# Fitting a minibinder to the surface of RimM

Toward the C-terminal end of the bacterial ribosome maturation factor RimM, strands, loops and short helical turns form a patch of hydrophobic side chains mixed with charged, mostly acidic ones. This is the surface that our 64-residue minibinder covers.

Target sequence: MQPLETALRPLGRVIGTHGLRGDLKIKGHPGNQAALLAAPRIYLRQNDTGSDCLTVQRIVPGRGWLRVSLREIDRIERAEPLVGAEVLVDPASLQRDDGDLFWFELEGLDVIDTGRGPIGRLEEMFETGAHAVYVVRGRYGEVLIPAVPEFIGAVDLERGTLQVDVPEGLFPDNLGQ

Starting binder: RMTAKEIIELFLSGAEFDEDEDSSDAQRFLKYMESFYEKYGSEFTEELLERFERARRRLERRRR

All structures and outcomes here come from computer predictions, with nothing measured at the bench. Each trial makes one or two substitutions in the baseline, the best binder so far.

## 1. What does R to Q at position 1 do?

The variant ties with the baseline in silico and is set aside. The binder's R1, in the opening loop, forms a salt bridge with target D165, while glutamine finds no lasting partner. Binder K39 also loses touch with target P172. Neither contact appears to count for much.

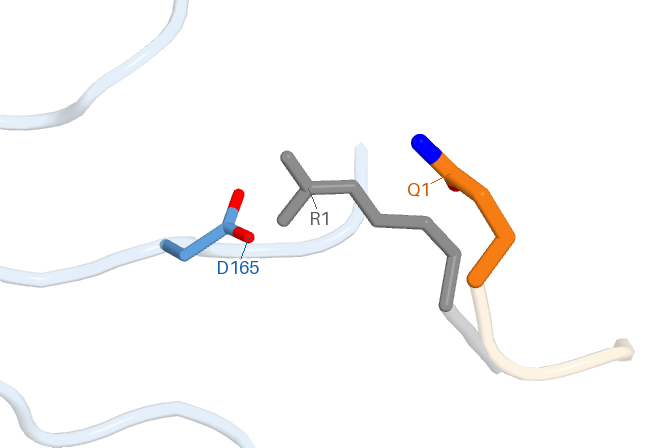
R to Q at position 1 beside target D165, with the old side chain gray, the new one orange and the target blue. Dashes in these pictures mark polar contacts in a single prediction; the description keeps to bonds found in a majority of the models.

## 2. What about D to E at position 20 and E to A at position 21?

Performance in silico is much the same, so the baseline stays. Of these binder loop residues, only D20 grazes the target, at R63, and neither replacement makes a stable contact.

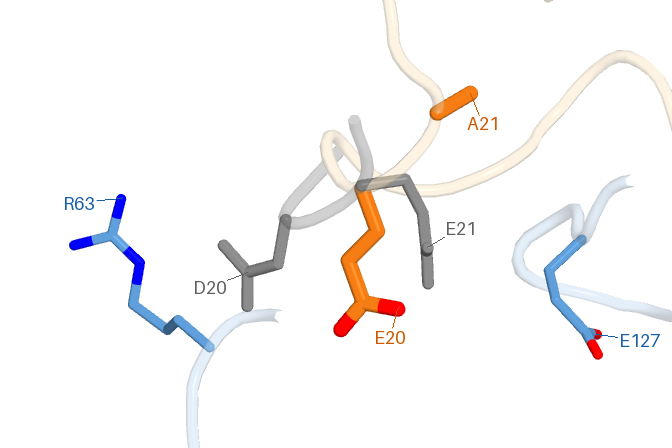
D to E at position 20 and E to A at position 21, with target R63 and E127.

## 3. How do E to Q at position 21 and R to F at position 28 fare?

The pair underperforms in silico and is dropped. Binder E21 has no regular partner, but R28, on the second helix, forms a salt bridge with target E124 and rests against F126, close to the positive R137. Phenylalanine cannot pair with an acid, which may explain the decline, though the variant's placement is too uncertain to read new contacts.

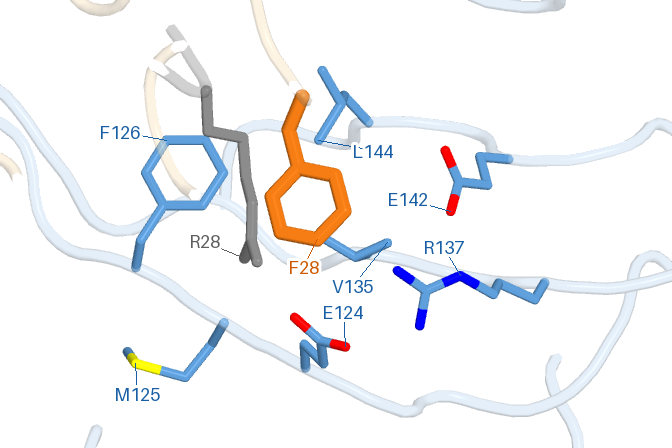
R to F at position 28, with target residues including E124, F126, R137 and E142.

## 4. What comes of D to M at position 18 and E to Q at position 21?

This design outperforms the baseline in silico and replaces it. In the binder's loop, D18 has no stable contact, whereas M18 lies against target F126 and T128. Binder R28 also gains a salt bridge with target E142.

A flexible, nonpolar methionine suits an aromatic neighbor, and Q21 stays unengaged. That makes M18 the likelier contributor, although it is not tested alone.

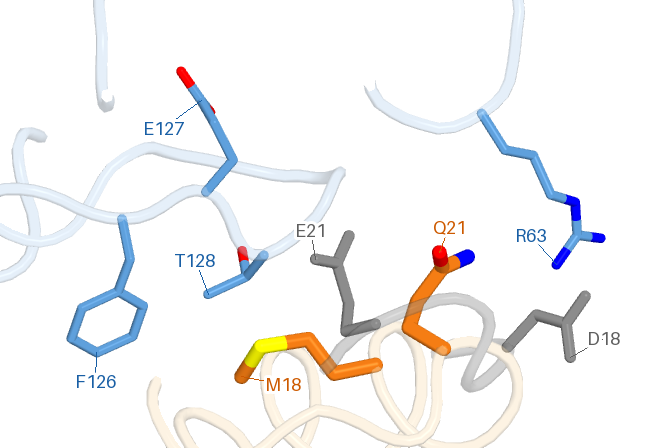
D to M at position 18 and E to Q at position 21 near target R63, F126 and T128, with the old binder overlaid on the new pose.

## 5. Does S to K at position 13 matter?

The result is level in silico, and serine stays. On the binder's first helix, S13 just brushes target H131, while lysine leans on target A130. Binder F29 meanwhile loses contact with target T128, so the changes may offset each other.

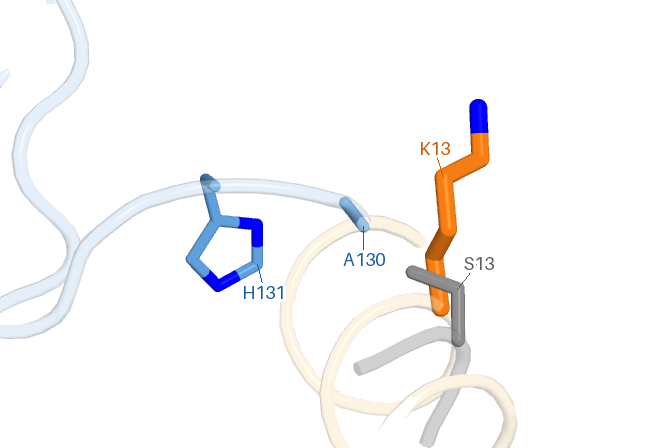
S to K at position 13, with target A130 and H131.

## 6. What follows from R to H at position 28 and S to Q at position 35?

The variant underperforms heavily in silico and is discarded. The baseline's R28 pairs with target E124 and E142 and touches L144, while binder S35 has no persistent contact. Histidine is shorter and mostly neutral, so it plausibly fails to satisfy those acids. No reliable complex emerges to check this, and Q35 may share the blame.

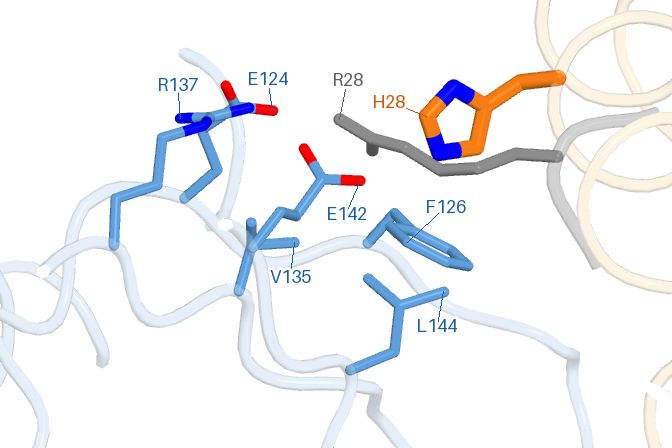
R to H at position 28, overlaid on the earlier pose near target E124, E142 and L144.

## 7. And R to Y at position 28 with K to E at position 39?

These also underperform by a wide margin in silico, leaving the baseline in place. Tyrosine lacks the charge that pairs with target E124 and E142, and glutamate reverses that of binder K39, which only skims target P172. A more negative second helix may suit this acidic surface poorly, but the variant cannot be placed with confidence.

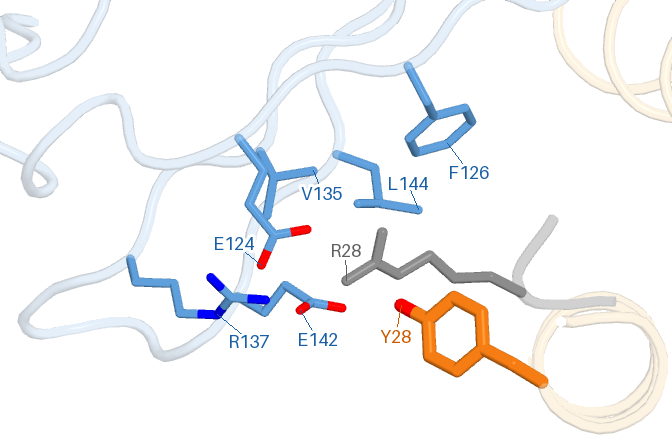
R to Y at position 28, overlaid on the earlier pose near target E124, R137 and E142.

## 8. What is the effect of L to K at position 10?

Lysine underperforms in silico and is not kept. The binder's L10, on the first helix, nestles among target H131, P146, V148 and F151. The variant has no dependable pose, but burying a charge in this largely nonpolar pocket is probably costly.

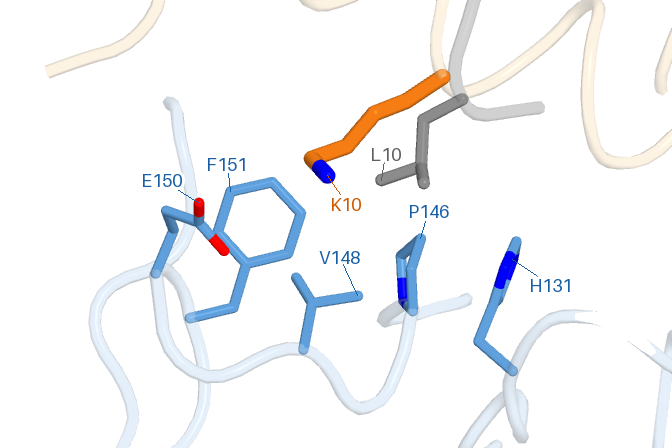
L to K at position 10, overlaid on the earlier pose among target H131, P146, V148 and F151.

## 9. How do M to F at position 2 and F to L at position 17 compare?

They roughly match the baseline in silico and are not adopted. Binder F2 covers target E150 and F151 just as methionine does. Binder L17 keeps the contact with target G129 and adds A130, and the backbone of binder L10 gains a hydrogen bond to target H131. These hydrophobic exchanges seem tolerated, with no evident return on the added contacts.

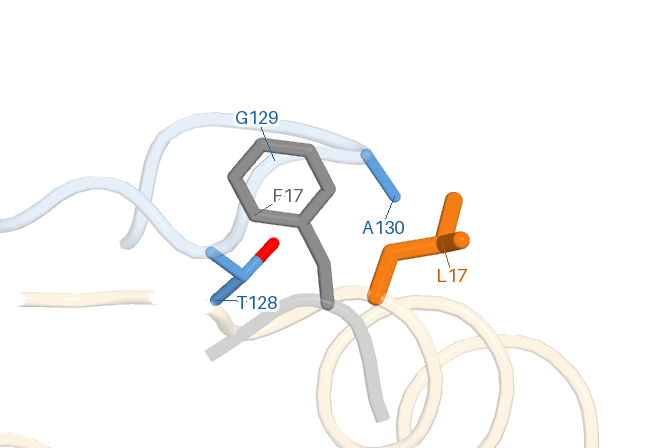
F to L at position 17, with target T128, G129 and A130.

## 10. What happens with R to N at position 1?

It is a draw in silico, so arginine remains. Asparagine gives up the salt bridge with target D165 and a hydrogen bond to the backbone of target V166. As with glutamine, these terminal contacts look dispensable.

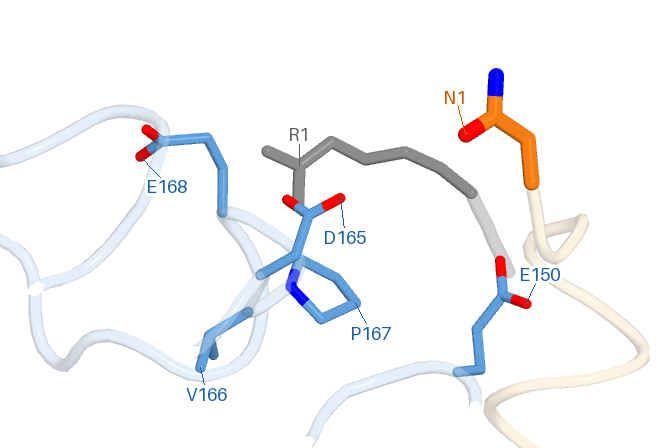
R to N at position 1, with target residues including D165 and V166.

## 11. Where do L to Y at position 10 and F to K at position 17 lead?

Together they strongly outperform in silico, and both enter the baseline. Binder Y10 fills leucine's place against target P146, V148 and F151, hydrogen bonds to E150, and uses its own backbone to bond to H131. Binder K17 touches target A130 as well as G129. On the second helix, binder Y32, S35 and F36 gain contacts with target V143, Q177 and G169, respectively.

Tyrosine offers a ring for the pocket and a polar tip, while lysine may suit the generally acidic surroundings. The trial cannot divide the credit between them.

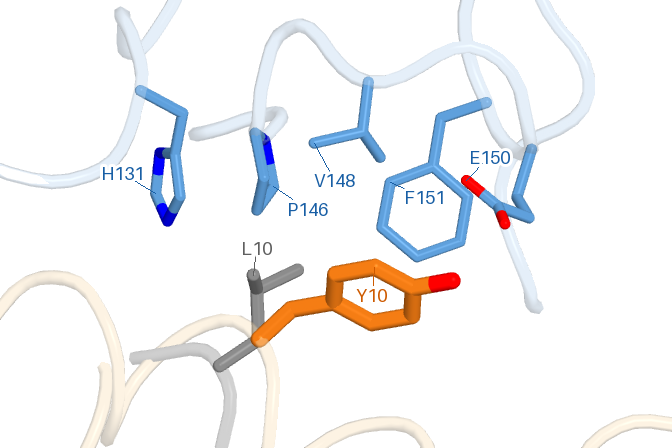
L to Y at position 10, with target H131, P146, V148, E150 and F151.

## 12. What do D to R at position 25 and Y to E at position 40 bring?

The design underperforms sharply in silico and is rejected. On the binder's second helix, position 25 touches target F126 either way, but E40 loses tyrosine's contact with target G169. Binder I7 also parts from target P167, and binder Y10 loses its hydrogen bonds to target H131 and E150. The binder's N-terminus gains contacts with that same glutamate, suggesting a shifted interface that either substitution could cause.

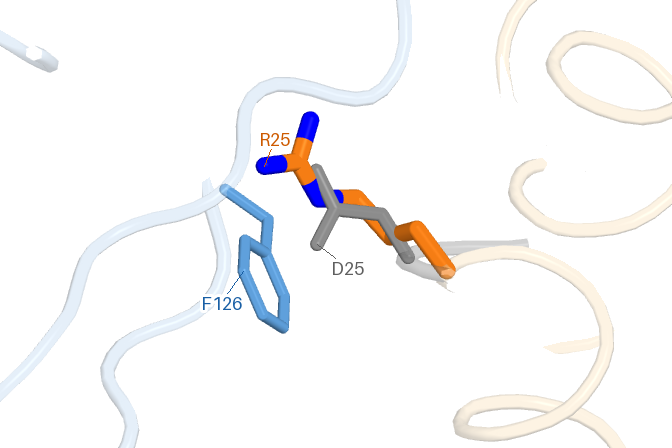
D to R at position 25, with target F126.

## 13. Does F to Y at position 11 change anything?

The two designs run about even in silico, and phenylalanine stays. Either ring, on the binder's first helix, sits against target P146 and L170. Tyrosine adds a hydrogen bond to the backbone of target L144, but binder R28 loses contact with that residue. The new bond may only repay the cost of taking a hydroxyl out of water.

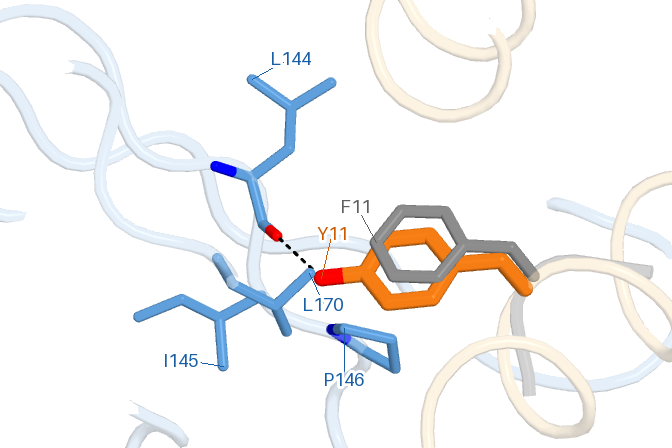
F to Y at position 11, with target L144, I145, P146 and L170.

## 14. How about R to L at position 28 and Y to W at position 32?

In silico, this combination greatly underperforms, and the baseline holds. Leucine cannot reproduce arginine's salt bridges with target E124 and E142. Binder Y32 fits among target V143, L144, L170 and L175 and hydrogen bonds to the backbones of L144 and L170, an arrangement the bulkier tryptophan may disrupt. Without a trustworthy pose or separate tests, either explanation remains possible.

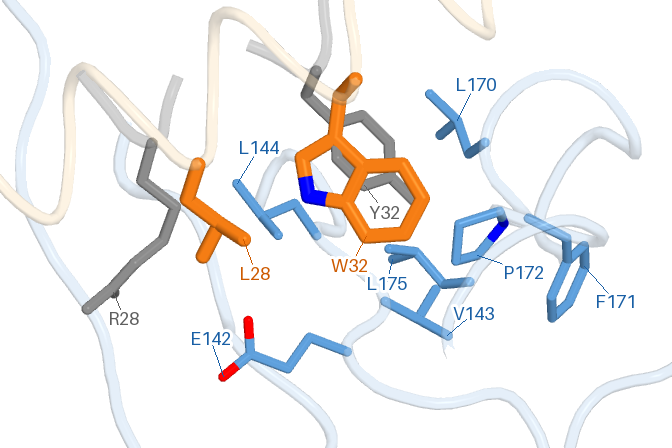
Y to W at position 32 and R to L at position 28, near target E142, L144, L170 and L175.

## 15. What does Y to I at position 10 do?

Isoleucine outperforms tyrosine in silico and joins the baseline. It retains the packing against target P146, V148 and F151, and its backbone still bonds to H131, but the contacts with target E150 disappear. Tyrosine's polar tip therefore seems unnecessary. A compact, branched side chain may fit the pocket better, though the contacts alone do not explain the gain.

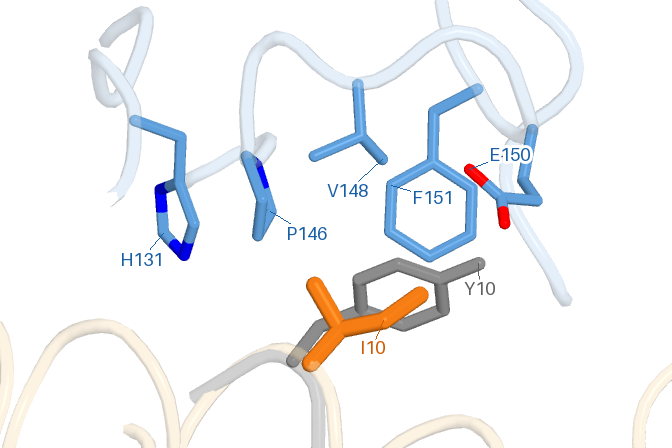
Y to I at position 10, with target H131, P146, V148, E150 and F151.

## 16. What results from G to L at position 14 and M to E at position 18?

The pair underperforms severely in silico and is not carried forward. Binder G14 lightly touches target T128, A130 and H131, possibly leaving no room for leucine. Binder M18 lies against target F126 and T128, with a backbone-to-backbone hydrogen bond to the latter, and glutamate would bring a charge into that packing. Both are inferences, since no convincing complex is predicted.

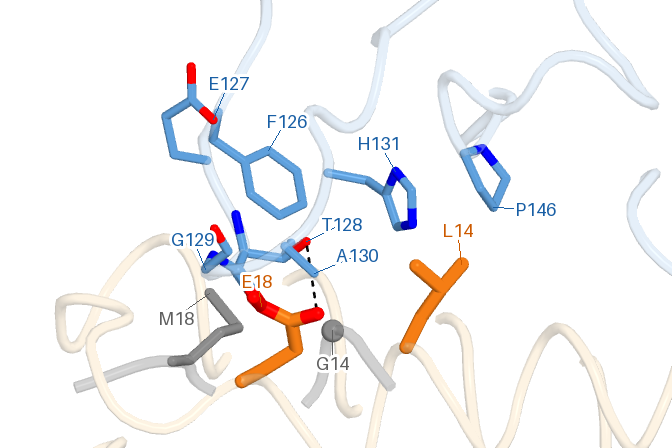
G to L at position 14 and M to E at position 18, near target F126, T128, A130 and H131.

## What RimM wants from a binder

The best design comes from trial 15 and far outperforms the start in silico. It carries L to I at position 10, F to K at position 17, D to M at position 18 and E to Q at position 21.

Final binder: RMTAKEIIEIFLSGAEKMEDQDSSDAQRFLKYMESFYEKYGSEFTEELLERFERARRRLERRRR

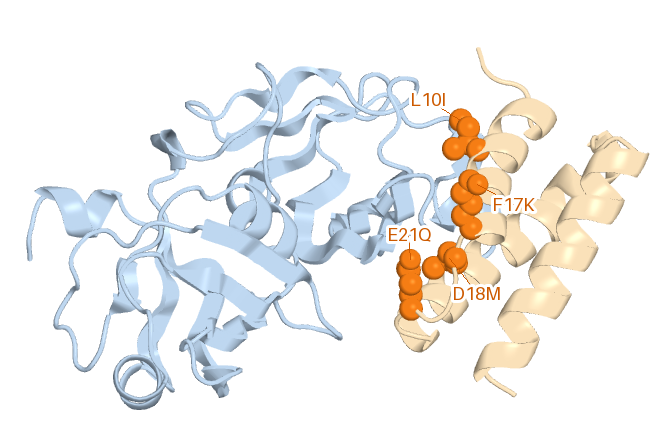
The final complex, with the target pale blue, the binder pale orange and side chains that differ from the start as orange spheres.

The predictions favor an uncharged, hydrophobic side chain at binder position 10, facing target P146, V148 and F151, with isoleucine preferred to tyrosine. Binder M2, I7 and F11 extend that nonpolar face. Along target residues 126 to 131, the favored design presents a tiny G14, a long K17 and a nonpolar M18, although each is tested only alongside another substitution.

On the second helix, the predictions favor keeping R28 opposite target E124 and E142: every variant that replaces it underperforms in silico, albeit always with a second change. The binder's aromatic Y32, F36 and Y40 cover the region around target L144, G169 and L170.

Binder positions 1, 13, 20 and 21 appear tolerant of the substitutions tried. For predicted binding, avoid lysine at position 10 and the loss of arginine at 28, and be wary of bulk at 14 or acids at 18, 39 and 40.